# Nanobody swaps against gliding-motility protein MglA

The target was gliding-motility protein MglA from unclassified Deltaproteobacteria.

Target sequence: MSTPLEILVYGPDDAGKRSNVGVCYESTSPQRRTGPIALLLGNGFARAYEVRPSLFRVTCPALRLTLLGSSQTPQSVRWELMRRAAGVLFVADSQRDRQNVNHRFLEDLELGLAASGREMAAVPLVLQYNKRDLRGAVGVEEMRTGLNPWFPLVPDFEAMAGVVHGPGVLDSLEGLVLRLG

Starting nanobody, numbered sequentially along the chain: QVQLVESGGGSVQAGGSLRLSCAASGRTLSGHRMAWFRQAPGKERENVAVILPSGGTTYYAESVKGRFTISRDNAKNTVYLQMNSLKPEDTAVYYCAATNRRGPSALKPESFDYWGQGTQVTVSS

In silico complex, binder last:
Amino acid sequence: MSTPLEILVYGPDDAGKRSNVGVCYESTSPQRRTGPIALLLGNGFARAYEVRPSLFRVTCPALRLTLLGSSQTPQSVRWELMRRAAGVLFVADSQRDRQNVNHRFLEDLELGLAASGREMAAVPLVLQYNKRDLRGAVGVEEMRTGLNPWFPLVPDFEAMAGVVHGPGVLDSLEGLVLRLG
Amino acid sequence: QVQLVESGGGSVQAGGSLRLSCAASGRTLSGHRMAWFRQAPGKERENVAVILPSGGTTYYAESVKGRFTISRDNAKNTVYLQMNSLKPEDTAVYYCAATNRRGPSALKPESFDYWGQGTQVTVSS
Repeated sequence: MSTPLEILVYGPDDAGKRSNVGVCYESTSPQRRTGPIALLLGNGFARAYEVRPSLFRVTCPALRLTLLGSSQTPQSVRWELMRRAAGVLFVADSQRDRQNVNHRFLEDLELGLAASGREMAAVPLVLQYNKRDLRGAVGVEEMRTGLNPWFPLVPDFEAMAGVVHGPGVLDSLEGLVLRLG
Repeated sequence: QVQLVESGGGSVQAGGSLRLSCAASGRTLSGHRMAWFRQAPGKERENVAVILPSGGTTYYAESVKGRFTISRDNAKNTVYLQMNSLKPEDTAVYYCAATNRRGPSALKPESFDYWGQGTQVTVSS
């Protein structure tokens, strides 16, 4: 069996990264999943979950879904995870007062990938506009304009990772798997 | 509207140090991503360093990592580049750049809206 592809689940604190991993993990049969796994990285750590999803419409390799270990993770640790990533699921918070922090985390992702010699346009990446269930969520077109400036657009998805069954989570991850080479 | 003015360039022997400053006028740049670029004769303009608006995240090109430090003083509307252990290969015109535009690349010249006129740095053997 080949080594799992490392998927970095990135984005602002409380944007729904853990809920995304939880939806994927719980939708995977117990025999096909393992975690949490602690990854020690210099002066910090990351948390990972290994899954072999069976519910995607496409053949899916084994994945390692990796999260930062704490909200105060140093730049060196964040950027090491970016260096290791085969693909990135970026989880953005749809709340109006969270749009600046979405942008800052996306800029940090770009710089961290560049530090490993990779352009963001060349890394498999999908954007998820999470928390669509909340009253006052910013419209998708407005978020797209602010977070998805590329041509062609990075694939983007709506999600409600915190509600029952996490609508949009598996669609986002499947979209990312399609971009893995 | 926005003017960026670099200063601090000059000639120095290899191993020496210089500190470049980029003062902004016409608009406060505290919310802007700031960068230094350089262009040597016969070469394309290349990114040297980037600093995000908060000042907590910095990026350096591999050729200058460990030797150069970018910093910002938002109260003075100024960004700095401290250049230590200079080499002849660092000889170039250095440009300050700024943007608050959300874009696909933090490193490419096309992603920056405001540019200074440049300051010459010459490092002799």

Every structure and every verdict on binding came from a computed prediction, not a measurement.

## Candidate 1: S105->A

Against the starting design, the first reference, S105->A in CDR3 was predicted to make a poorer binder. The serine had formed a backbone hydrogen bond with target E110. Alanine removed a hydroxyl that may have supported this arrangement, but the candidate could not be placed reliably on MglA. The swap was dropped.

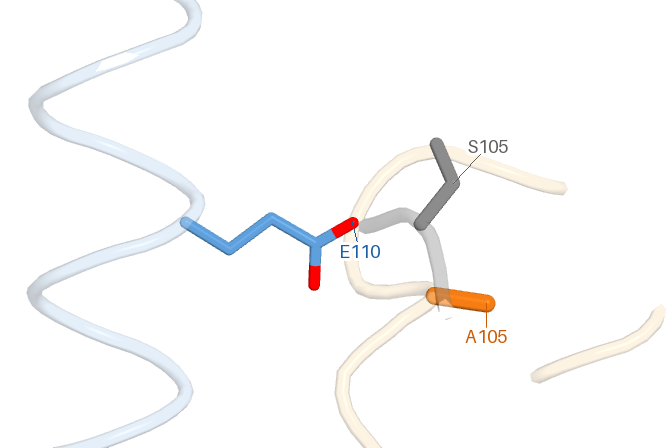
S105->A beside target E110, with the old side chain gray, the new one orange and target residues blue. Here and below, any dashes link polar atoms that lie close in one sampled model; the discussion ignores those that don't recur across predictions.

## Candidate 2: P104->L

In the computational screen, P104->L in CDR3 was predicted to leave binding about unchanged. Proline had made a backbone hydrogen bond to target W150. Leucine instead lay against target L106, P149 and W150, while binder A106 stopped resting on target E110. The new hydrophobic contact may have merely offset the losses, and the reference stood.

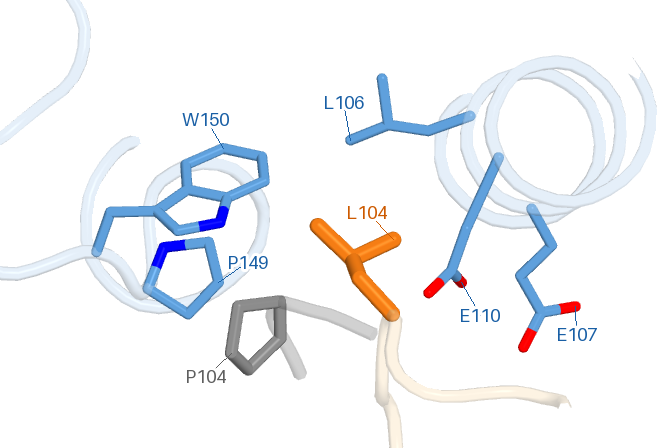
P104->L with target L106, E107, E110, P149 and W150.

## Candidate 3: V50->I + Y59->L

It seemed that V50->I + Y59->L, both in CDR2, left predicted affinity far lower. Binder V50 had touched target L111, and binder Y59 had covered target W79, L111, A114 and A115. Leucine may have fitted this hydrophobic patch less well than a broad ring, but no dependable pose emerged and neither swap was isolated. Both were discarded.

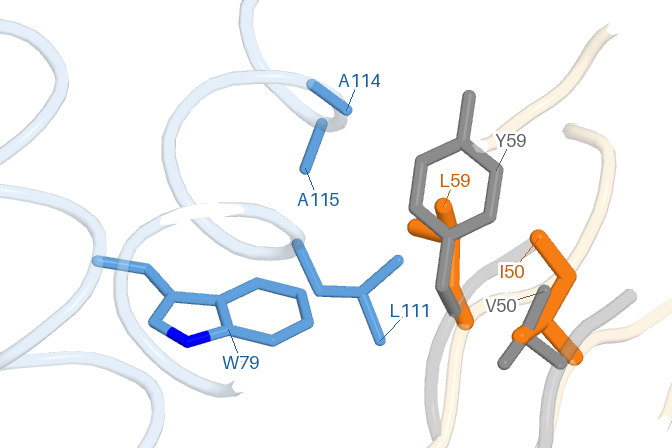
V50->I + Y59->L with target W79, L111, A114 and A115.

## Candidate 4: R102->Q + P104->I

With R102->Q + P104->I made in CDR3, recognition of the target was expected to deteriorate. Arginine had leaned on target H103, and proline had made its backbone hydrogen bond to target W150. The pair removed both a positive charge and a backbone restraint, and the modelled complex was too uncertain to show which mattered. Neither swap was kept.

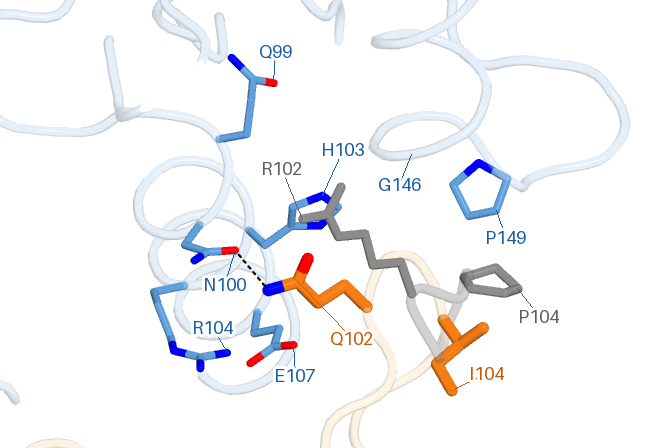
R102->Q + P104->I among target residues including H103, R104, E107 and P149.

## Candidate 5: L107->I

Compared with the reference, L107->I in CDR3 was predicted to give a poorer binder. Leucine had sat against A114 on a target helix. Isoleucine branches closer to the backbone, so shape may have mattered beyond hydrophobicity, although its position could not be established. Leucine stayed.

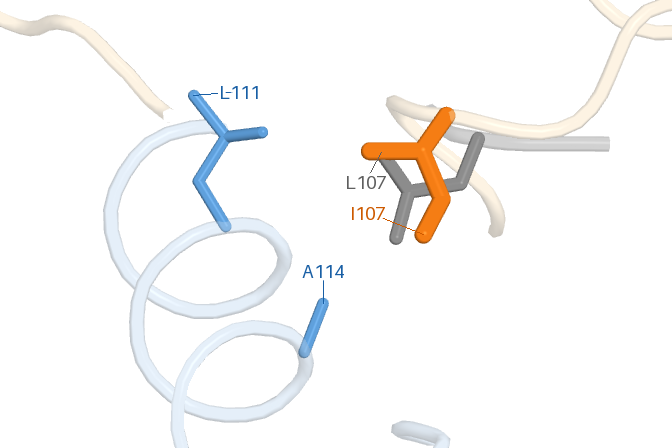
L107->I with target L111 and A114.

## Candidate 6: R33->H + S54->H

The screen predicted that R33->H + S54->H would weaken binding greatly. Binder R33 in CDR1 had formed a salt bridge with target E107, while binder S54 in CDR2 had only grazed target R104. Mostly neutral histidine would replace that salt bridge poorly and add bulk at position 54. Without a trustworthy pose, either explanation remained possible. The pair was dropped.

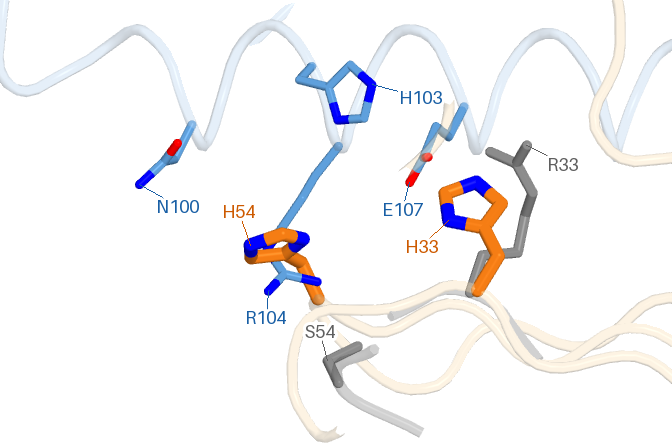
R33->H + S54->H laid onto the earlier design's pose, with target N100, H103, R104 and E107.

## Candidate 7: G31->T + P104->V

G31->T + P104->V appeared to leave computed affinity far higher, and this candidate became the reference. Position 31 in CDR1 had no steady target contact before or after. In CDR3, valine gave up proline's backbone hydrogen bond to target W150 and only brushed target E110.

Elsewhere, binder R102 and S105 gained hydrogen bonds to target H103 and E119, respectively. Binder R33 lost its salt bridge with target E107, and binder A106 its backbone hydrogen bond to target E110. Removing proline may have let the loop settle differently, but leucine there had brought no gain, and isoleucine had been part of a poorer pair. The direct contacts did not explain the improvement, and neither swap could be credited alone.

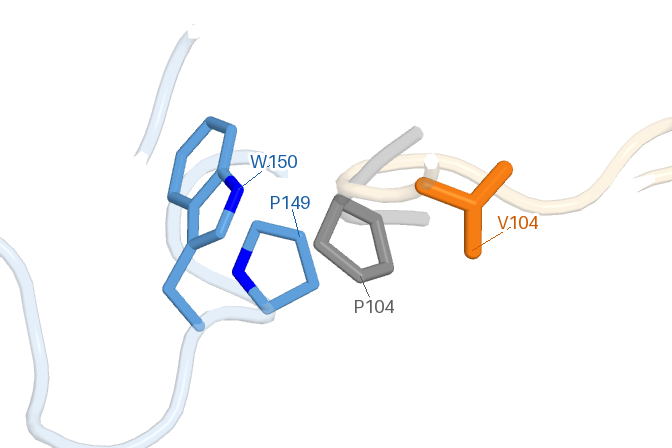
P104->V with target P149 and W150.

## Candidate 8: P53->I + Y59->F

With P53->I + Y59->F made in CDR2, recognition was predicted to deteriorate sharply from the new reference. Proline had rested against target E107, and tyrosine against target W79, L111 and A115. Losing proline's rigidity, tyrosine's hydroxyl or both could have been responsible, but the candidate had no reliable placement. It was set aside.

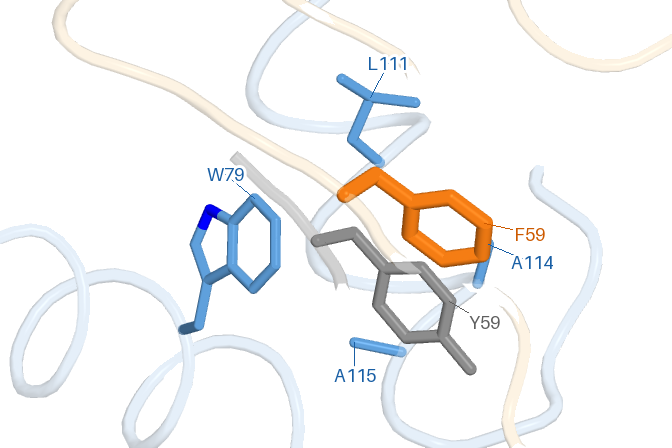
Y59->F with target W79, L111, A114 and A115.

## Candidate 9: Y59->T

Against the reference, Y59->T alone was predicted to make a far poorer binder. Threonine was probably too short to span target W79, L111 and A115 as the CDR2 tyrosine had, though its own contacts remained uncertain. Tyrosine was retained.

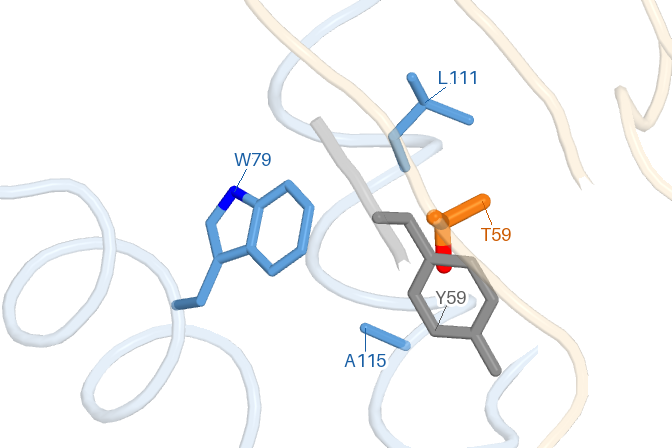
Y59->T with target W79, L111 and A115.

## Candidate 10: L52->S + S111->N

In the screen, L52->S + S111->N was predicted to strengthen binding, and both swaps entered the reference. In CDR2, leucine had lain against target E107, D108 and L111, a largely acidic surface. Serine kept contact with target E107 and added a hydrogen bond to it. Binder position 111 in CDR3 went from no steady contact to a faint one with target E119.

Binder S54 also gained hydrogen bonding to target E107, and binder R33 settled against target E110. Binder T57 lost its contacts with target Q75 and R78, and binder R102 its hydrogen bond to target H103. A hydroxyl at position 52 plausibly suited the acidic surface better, although the swaps were not tested separately.

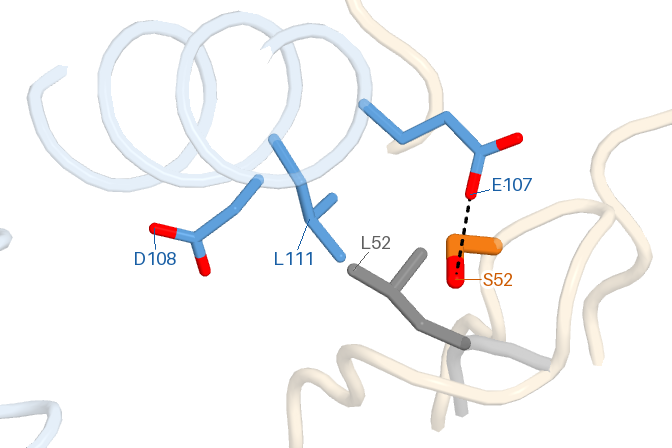
L52->S with target E107, D108 and L111.

## Candidate 11: S54->A + Y59->F

It seemed that S54->A + Y59->F left modelled affinity much lower. Serine had hydrogen-bonded to target E107, and tyrosine had covered target W79, L111 and A115. Each swap removed a CDR2 hydroxyl, but their effects could not be separated, and no convincing pose was found. The reference stood.

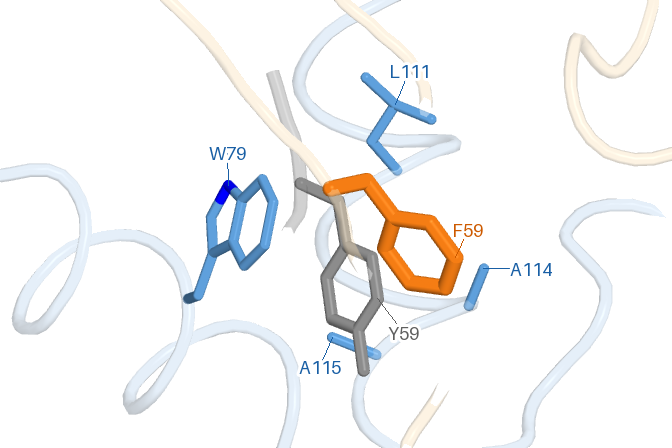
Y59->F beside target W79, L111, A114 and A115.

## Candidate 12: P53->K

With P53->K in CDR2, recognition was expected to deteriorate severely. Proline had touched target E107, where a positive charge might have seemed welcome, yet the lysine candidate could not be positioned with confidence. Proline may have held the loop in shape between binder S52 and S54, a structural role also consistent with candidate 8. It stayed.

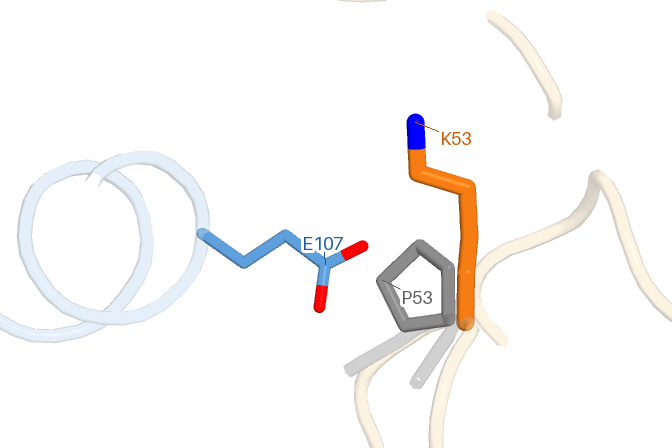
P53->K with target E107.

## Candidate 13: Y59->H

Relative to the reference, Y59->H in CDR2 was predicted to give a much poorer binder. Histidine still reached target W79, L111 and A115, while binder R33 lost contact with target E110. These contacts alone hardly explained so large a drop. The smaller, more polar ring probably matched the hydrophobic patch less well. The swap was rejected.

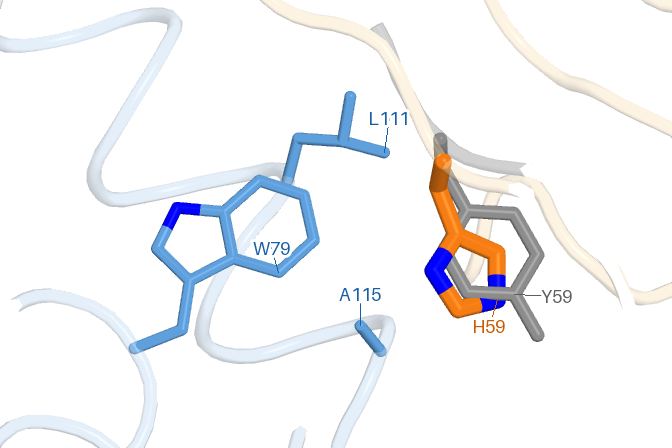
Y59->H with target W79, L111 and A115.

## Candidate 14: G103->K

The screen predicted that G103->K in CDR3 would weaken binding greatly. Glycine's backbone had hydrogen-bonded to target E110 and to the backbone of target A121, whereas lysine only skimmed target M120, A121 and V154. Binder R33 and Y59 lost contact with target E110 and L111, respectively, and binder S105 lost its backbone hydrogen bond to target E119. The long side chain likely prevented the loop's close approach. Glycine was kept.

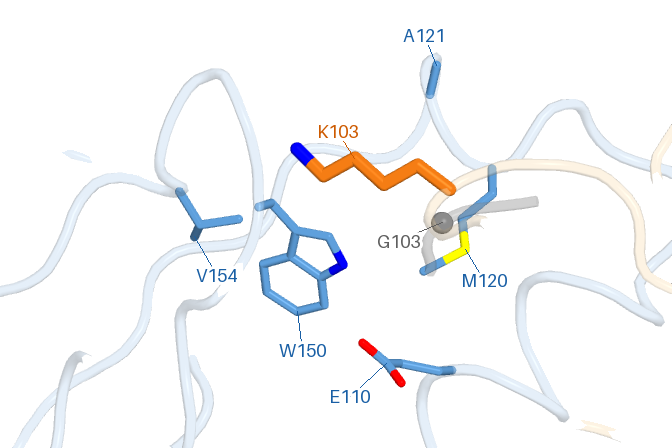
G103->K with target E110, M120, A121, W150 and V154.

## Candidate 15: S52->Y

S52->Y in CDR2 appeared to leave predicted affinity higher, and it was carried forward. Serine had engaged only target E107. Tyrosine gave up that hydrogen bond but stretched across target E107, E110 and L111 and hydrogen-bonded to E110. Binder T57 gained packing and a hydrogen bond with target E107, and binder N111 a hydrogen bond with target E119. Binder R33, V50 and P53 lost their packing against target E110, L111 and E107, respectively. Tyrosine plausibly combined the original leucine's hydrophobic reach with serine's ability to bond to an acid.

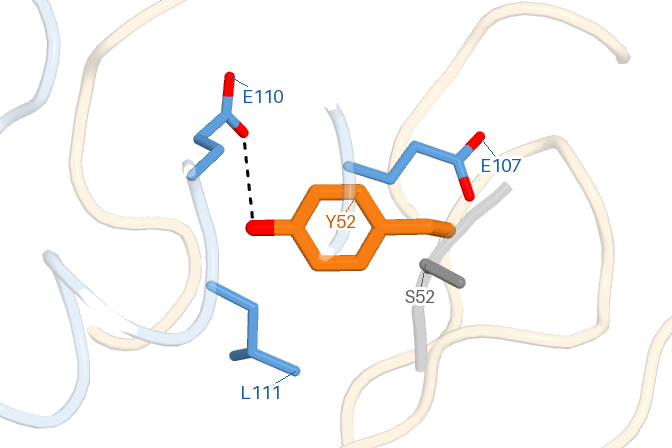
S52->Y with target E107, E110 and L111.

## G31->T + L52->Y + P104->V + S111->N together

Candidate 15 was the best design overall and carried these swaps relative to the start. It was predicted to bind far better than the starting nanobody, with a confidently modelled interface.

Final sequence: QVQLVESGGGSVQAGGSLRLSCAASGRTLSTHRMAWFRQAPGKERENVAVIYPSGGTTYYAESVKGRFTISRDNAKNTVYLQMNSLKPEDTAVYYCAATNRRGVSALKPENFDYWGQGTQVTVSS

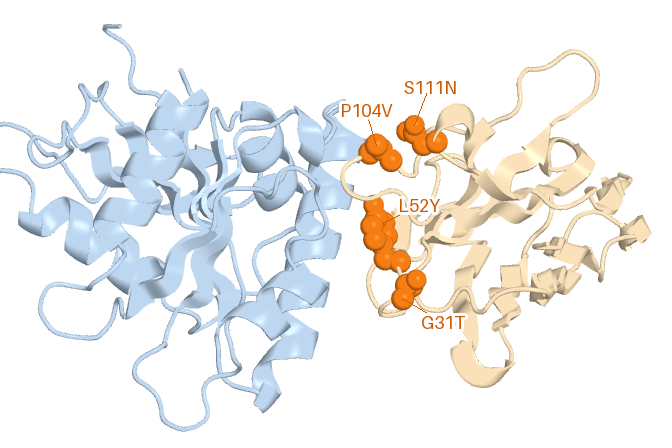
The final complex, with the target pale blue, the binder pale orange and side chains that differ from the start as orange spheres.

The predictions favored a binder that met both the acidic and the hydrophobic parts of MglA's helical surface. In CDR2, that meant tyrosine at 59 against target W79 and L111, tyrosine at 52 across target E107, E110 and L111, and small hydroxyl-bearing residues at 54 and 57 bonding to target E107. In CDR1, positively charged R33 ended in a salt bridge with target E110.

In CDR3, the favored design kept glycine at 103 for backbone bonds to target E110, M120 and A121, and leucine at 107 against target A114 and A115. Binder R102 lay along target P149 and W150, while binder V104, S105 and N111 gathered around target E119. Binder T31 arrived with V104, and its own contribution remained unknown.

The predictions disfavored lysine in place of binder P53 or G103, and even the modest swaps S105->A and L107->I. The most consistent change to avoid was replacing binder Y59: every candidate that did so, alone or in a pair, was predicted to bind far more weakly.